The target is the bacterial lysine biosynthesis protein LysW.

Target sequence: MTSVRCPDCGEVVSVPEGAKPGDLVECPNCAGHALRLRWNGGRWAVALAYRVSCPSCDDVLTLPDDVTAGDTIDCCGRRYRLAFEYGAFAAEEP

Starting nanobody, numbered sequentially along the chain: QVQLVESGGGLVQPGGSLRLSCAASGFTLSKSALYWVRQAPGKGPEWLSHMRARDGATKYTDSVKGRFTISRDNAKNTLYLQMNSLKPDDTAVYYCVAQEVHGKGLEYWGQGTQVTVSS

Computed backbone of the complex, before any changes:
Amino acid sequence: MTSVRCPDCGEVVSVPEGAKPGDLVECPNCAGHALRLRWNGGRWAVALAYRVSCPSCDDVLTLPDDVTAGDTIDCCGRRYRLAFEYGAFAAEEP
Amino acid sequence: QVQLVESGGGLVQPGGSLRLSCAASGFTLSKSALYWVRQAPGKGPEWLSHMRARDGATKYTDSVKGRFTISRDNAKNTLYLQMNSLKPDDTAVYYCVAQEVHGKGLEYWGQGTQVTVSS
């Protein structure tokens, strides 16, 4: 059994069978946390996935692994630009 | 170069106190999930305490809850473990561990410091 440790709650999380680097897994102890699987030189690790709230509906969107500031996302029929400040992304009205 | 260096271990009598330090270099402790882990002879590692990066919230395993306190000094980039009411069963090598919250999720371990609780 292969396992990783959730950085937010500190508890052990099992790596799903057939998982690939970049897959999202949820921490069973921290309802709603999305963890991004990493493969680091022969062992699994996890990092928290970045998230933003949709300005229109307040839904929480989990961002892709390769996201950068200035990228756009679509939500509620509208396109928003991502800003990155103070260690977090935010979706901004165009 | 990322490095964690533990210090403050030693020989102490039952009921005594020790404060362990973990000095970090090459990264910022406050952006990492932080842990103290101990390993007694012939036993597997025991993860004693966790400090969450985003708000500093702390957790403890039952065996040390109420006796041990994890804390962090951001200006010194140093993690601490205050250990009170020490028992012979606390004898172990103590490690600090830092886990990246974002990015690659790498875990960094110190070399450990020995704590011996004996009359």

All structures and binding outcomes here are computational predictions, not assay results.

The first candidate, Q99Y+H102K, underperforms the starting design in silico by a wide margin. Both replacements fall in the nanobody's CDR3 loop. Q99 hydrogen-bonds to the backbone of target R5 and rests against P7, while H102 bonds to the backbone of target L48 and touches L48 and Y50. The candidate cannot be placed reliably on the target, so either replacement could be responsible. The starting sequence remains the working design.

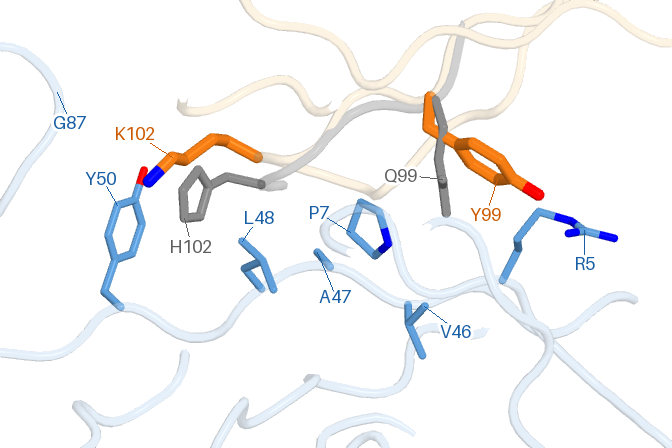
Q99Y+H102K overlaid on the earlier pose near target R5, P7, L48 and Y50, with old side chains gray, new ones orange and target residues blue. Dashes in these pictures mark polar contacts in a single prediction; some don't hold up in repeat predictions, and the text doesn't count them.

K59R+E107Y is predicted to bind more weakly than the working design and is set aside. In CDR2, R59 keeps lysine's salt bridge to target E11 and its hydrogen bond to the C9 backbone, and also leans on C9. In CDR3, Y107 bonds to the backbone of target R5, whereas E107 has no steady partner. These added contacts do not explain the decline.

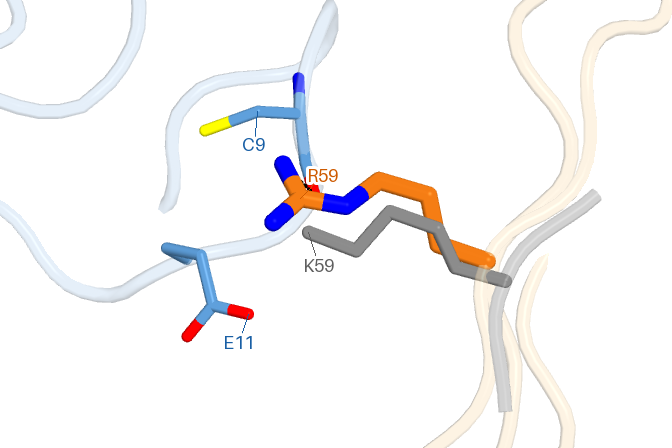
K59R beside target C9 and E11.

With Y35F+G103E, predicted binding is essentially unchanged, and the working design stays. In CDR1, F35 lies against target R5 and G10 just as tyrosine does, suggesting that the ring matters more than its hydroxyl. In CDR3, E103 preserves glycine's hydrogen bond to target R38. That bond uses the nanobody's backbone, so it can survive a change of side chain.

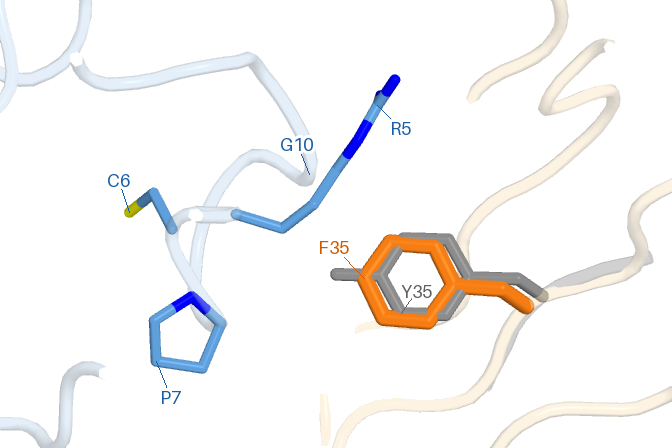
Y35F among target R5, C6, P7 and G10.

At the same positions, Y35R+G103K is predicted to bind far more weakly and is dropped. No dependable bound structure emerges. The replacements put positive charge where Y35 meets target R5 and where G103 meets target R38. Repulsion from these arginines is plausible, as is the cost of losing the aromatic ring.

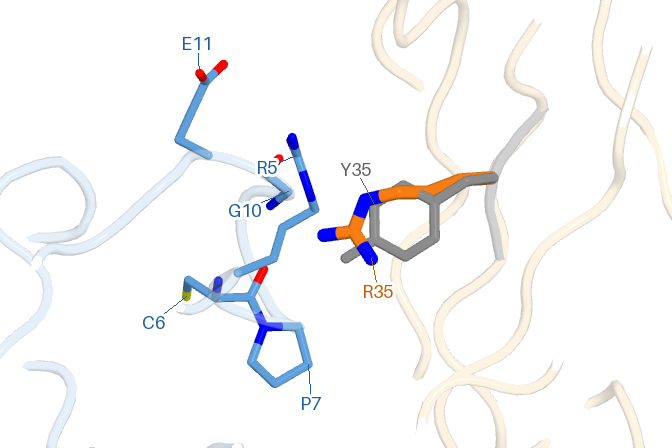
Y35R overlaid on the earlier pose near target R5, P7 and G10.

H50Q+R52E underperforms severely in silico and is discarded. In the working design, these CDR2 residues cover a target loop: H50 bonds to the P7 backbone and touches D8, C9 and G10, while R52 lies against D8. The candidate's placement is uncertain. Glutamate could repel D8, and glutamine may not match histidine's flat ring, but the two effects cannot be separated.

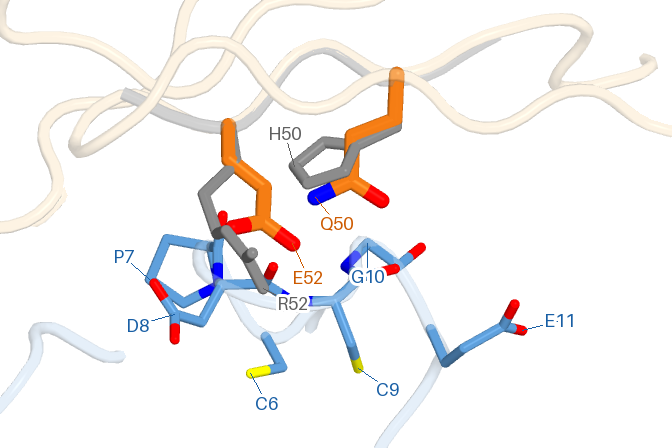
H50Q+R52E overlaid on the earlier pose beside target P7, D8, C9 and G10.

The CDR3 candidate Q99D+G105Y is predicted to bind much more weakly, so it is not kept. There is no trustworthy complex to inspect. Aspartate is shorter than Q99 and lacks its amide donor, so it may lose the bond to the target R5 backbone. G105 only grazes target N40, A45, V46 and A47, yet sparse contact need not mean there is room for tyrosine.

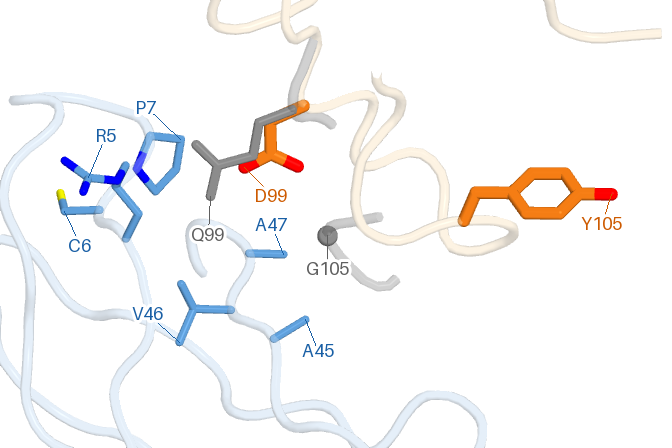
Q99D+G105Y overlaid on the earlier pose near target R5, P7, A45, V46 and A47.

Y35F+G103V underperforms the working design in silico and is left behind. F35 still meets target R5 and G10, V103 keeps the backbone bond to target R38, and nanobody Q99 gains a bond to the target V46 backbone. Since Y35F+G103E is neutral, the difference traces to valine in place of glutamate at 103. The contacts offer no reason, though a branched, nonpolar side chain may suit this spot less well.

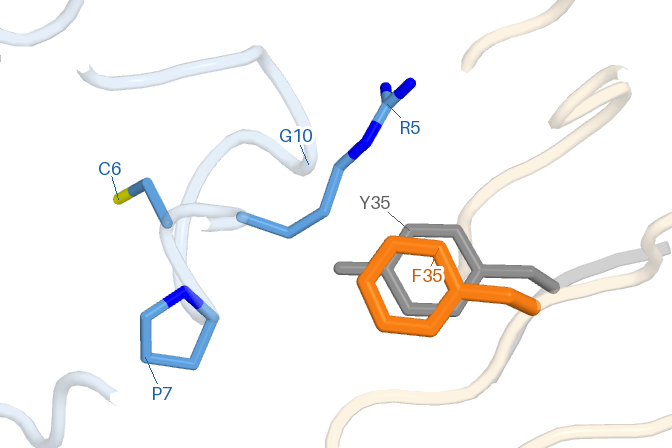
Y35F next to target R5, C6, P7 and G10.

For R52G+G103S, predicted binding is far weaker, and the working design stands. The complex is too uncertain to read. Glycine removes the CDR2 side chain that lies against target D8, while serine alters the CDR3 residue bonded to target R38. Because position 103 can accommodate glutamate, losing R52 is the likelier cause, although this is untested alone.

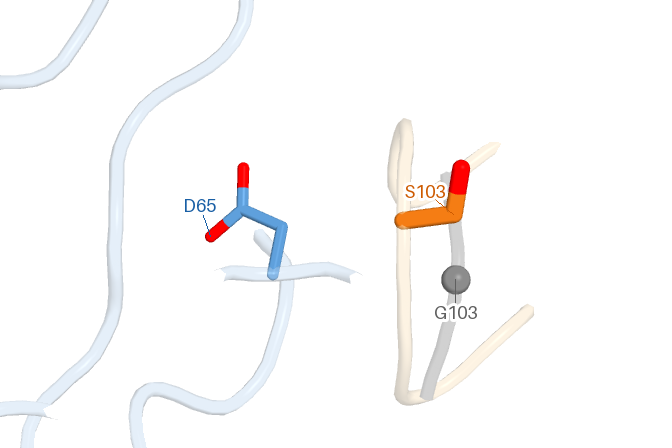
G103S near target D65.

H102T+G103R greatly underperforms in silico and is not carried forward. The nanobody finds no reliable placement. Threonine may be too short to reproduce the contacts of H102 with target L48 and Y50, and arginine at 103 brings a like charge toward target R38. Either could unsettle this part of CDR3.

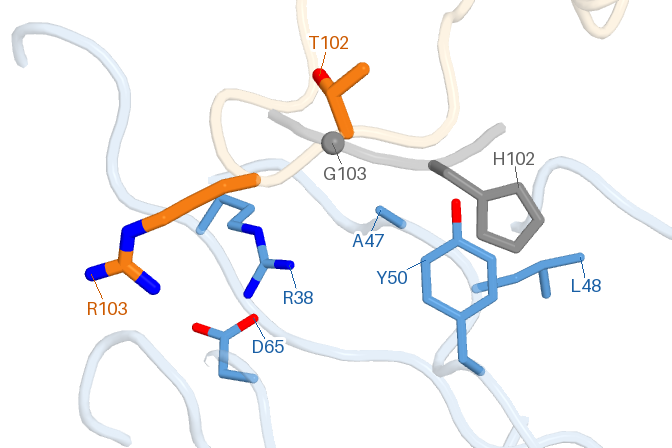
H102T+G103R overlaid on the earlier pose near target R38, L48, Y50 and D65.

H102R+L106E outperforms the working design in silico and takes its place. R102 gives up histidine's contacts with target L48, stays against Y50 and hydrogen-bonds to the backbone of D65 and V67. Arginine's long reach and hydrogen-bond donors seem suited to this acidic loop. E106 touches target N40 as leucine does, but can also hydrogen-bond to it. Elsewhere, nanobody R54 gains contact with target G87, and nanobody Y35 loses contact with target G10. Neither replacement can claim the improvement alone.

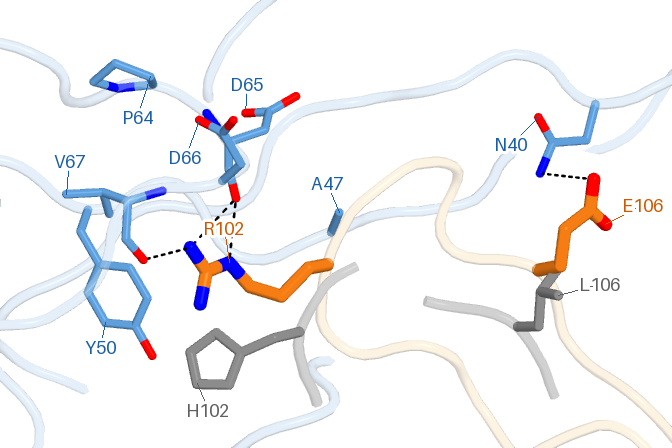
H102R+L106E with target N40, Y50, D65 and V67.

Against this new working design, H50I+E106T is predicted to bind far more weakly and is dropped. Its binding geometry is unresolved. Isoleucine's side chain cannot make the hydrogen bond that H50 forms with the target P7 backbone, and it has a different shape against C9 and G10. The shorter threonine may also fall short of target N40.

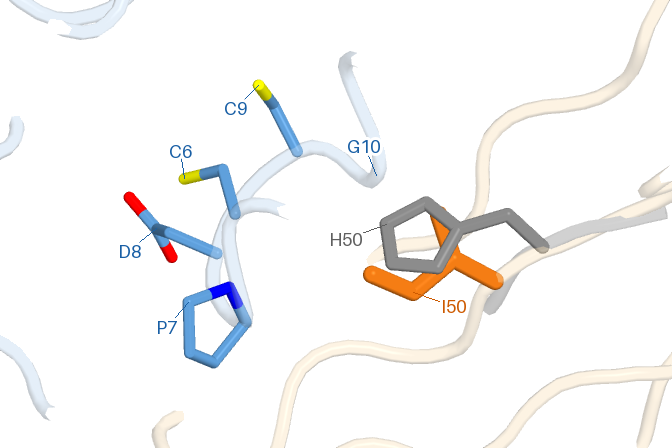
H50I beside target P7, D8, C9 and G10.

A33G+K104W underperforms in silico, leaving the working design as it is. In CDR1, A33 rests against target P7, which glycine hardly reaches. In CDR3, W104 retains the backbone bond to target N40 and adds contact with R38. Nanobody H50 shifts its hydrogen bond from the target P7 backbone to that of C9, and nanobody Y35 regains target G10. A looser hold on P7 may outweigh the additions, though tryptophan could carry its own cost.

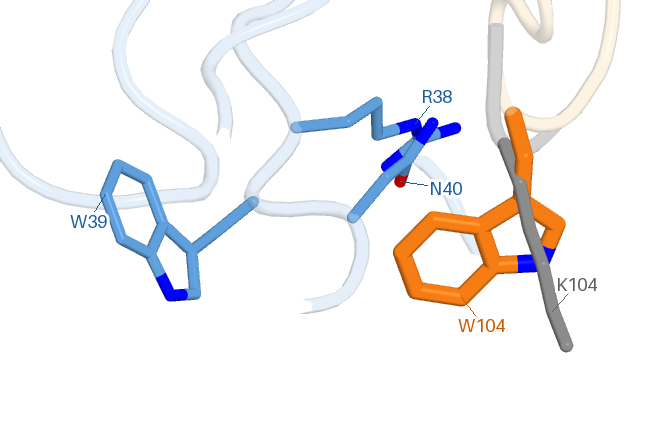
K104W alongside target R38, W39 and N40.

Predicted binding is much weaker for G103W+G105R, which is discarded. No credible arrangement is found for the complex. Large side chains replace both G103, which bonds to target R38, and G105, which skims target N40 and the A45 to A47 strand. Crowding or lost CDR3 flexibility could account for the result.

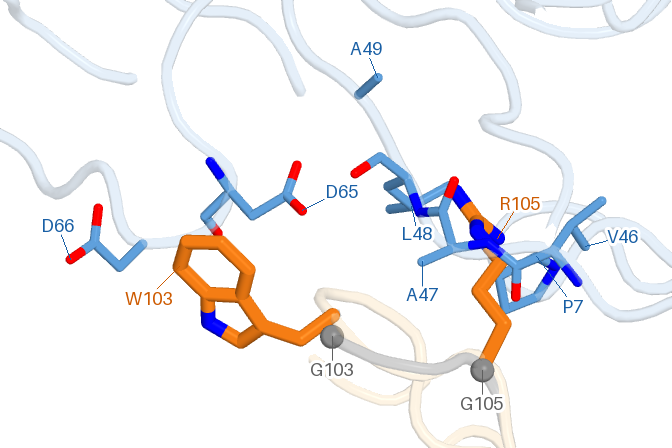
G103W+G105R overlaid on the earlier pose near target V46, A47, L48 and D65.

Q99W+G105W falls far short of the working design in silico and is set aside. Its position on the target remains uncertain. Tryptophan may be unable to reproduce the fit of Q99 against target R5 and P7, and a second bulky ring at 105 could push CDR3 off the strand around target V46.

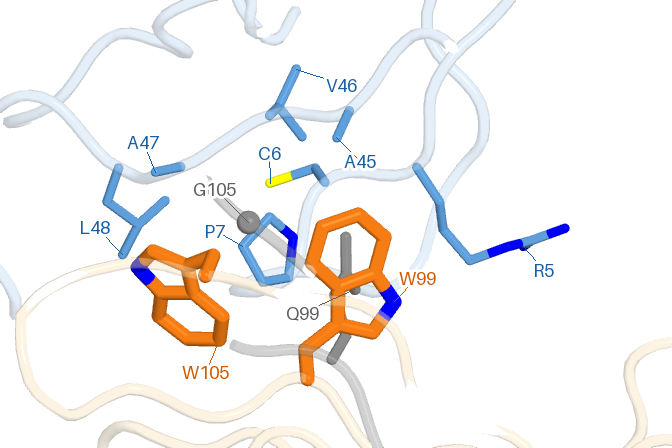
Q99W+G105W overlaid on the earlier pose near target R5, P7, V46 and A47.

A33V+H50R is predicted to bind far more weakly, and neither replacement is retained. The modelled complex is unreliable. Both original residues meet target P7, A33 through its methyl group and H50 through a hydrogen bond to the target backbone. Enlarging both may overfill the space around that proline, even though arginine can donate hydrogen bonds.

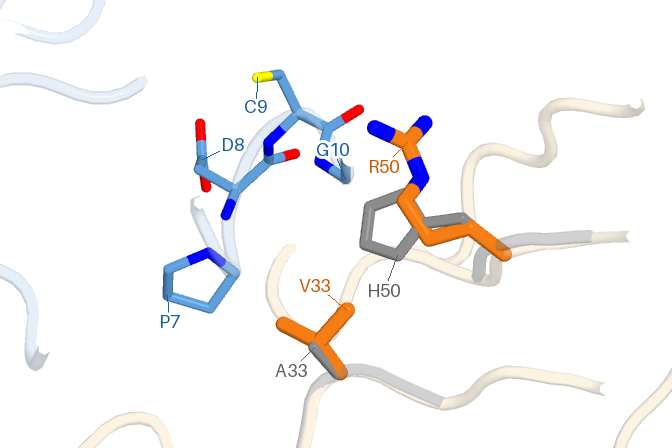
A33V+H50R overlaid on the earlier pose beside target P7, D8, C9 and G10.

G103N+G105S underperforms by a large margin in silico, so the working design holds. Even these modest side chains, introduced where CDR3 passes target R38 and the strand around V46, leave no convincing bound structure. Every candidate that alters G105 has fared badly, suggesting a need for glycine's size or backbone freedom. Each also carries a second replacement, however.

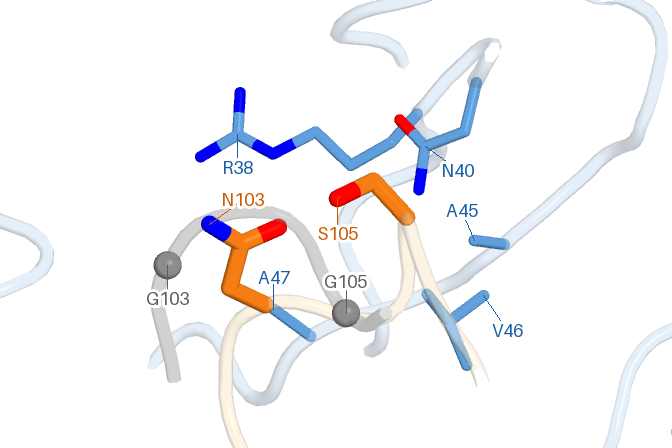
G103N+G105S overlaid on the earlier pose near target R38, N40, A45, V46 and A47.

R54Y+K104E is predicted to bind far more tightly and becomes the working design. In CDR2, R54 forms a salt bridge with target D8 and touches G87. Tyrosine gives up the bridge and lies against target F84 and G87, a patch that plausibly suits an aromatic ring. E104 keeps lysine's backbone bond to target N40, and its negative charge may be more welcome near target R38, although no salt bridge appears. Nanobody Y35 and H50 also recover contact with target G10 and D8, respectively. How the gain divides between the replacements is unknown.

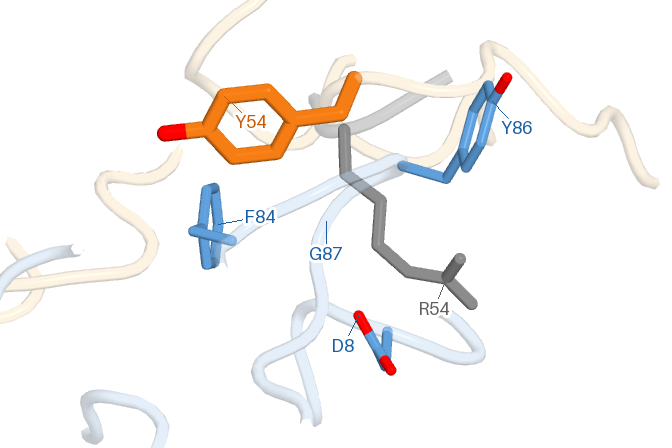
R54Y among target D8, F84, Y86 and G87.

R52Q+E100G greatly underperforms that design in silico and is not adopted. It cannot be positioned with any certainty. Glutamine removes the positive charge of R52 beside target D8. E100 only brushes target V46, but glycine there could loosen CDR3. All the candidates that replace R52 fare badly, which points to a role for its charge or length without isolating it.

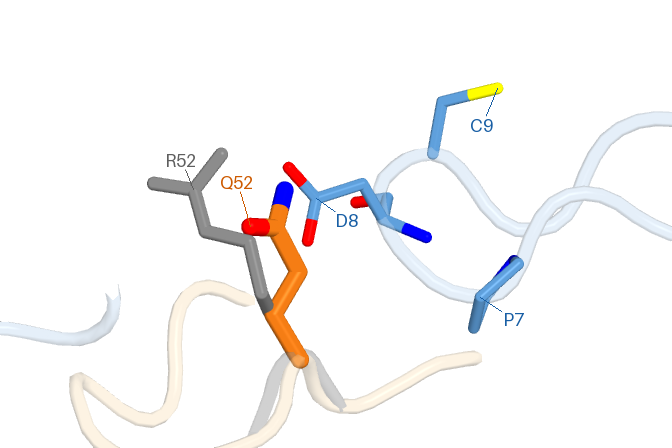
R52Q overlaid on the earlier pose beside target P7, D8 and C9.

The best design overall carries R54Y+H102R+K104E+L106E. It is predicted to bind far more tightly than the starting nanobody, and its interface is modelled with confidence.

Final sequence: QVQLVESGGGLVQPGGSLRLSCAASGFTLSKSALYWVRQAPGKGPEWLSHMRAYDGATKYTDSVKGRFTISRDNAKNTLYLQMNSLKPDDTAVYYCVAQEVRGEGEEYWGQGTQVTVSS

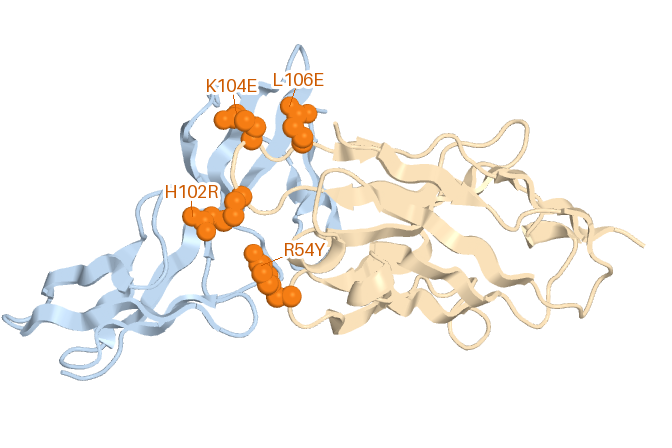
The whole final complex, with the target pale blue, the nanobody pale orange and side chains that differ from the start as orange spheres.

The predictions favor a binder that fits closely around the target's R5 to E11 segment. Against target P7, that means a small alanine at nanobody position 33 and hydrogen-bonding H50 and Q99, which engage the backbone of target P7 and R5, respectively. Target R5 is covered by framework W47 and an aromatic ring at 35, where tyrosine or phenylalanine appears acceptable. Positively charged R52 and K59 face target D8 and E11, while aromatic Y54 extends the interface to target F84 and G87.

Along CDR3, the predictions favor preserving the backbone bonds from V101 to target L48, G103 to target R38 and E104 to target N40. A long hydrogen-bond donor, R102, lies against target Y50 and reaches the backbone of D65 and V67. Glutamate is tolerated at 103 and features in improved designs at 104 and 106, although E106 is not among the final design's steady contacts.

The predictions argue against positive charge at 35 or 103, valine at 103, a change of size at 33, and replacing H50, R52, Q99 or G105. Because replacements come in pairs, most of these cautions are inferences. Extra contacts alone are a poor guide: several candidates add them and are still predicted to bind more weakly.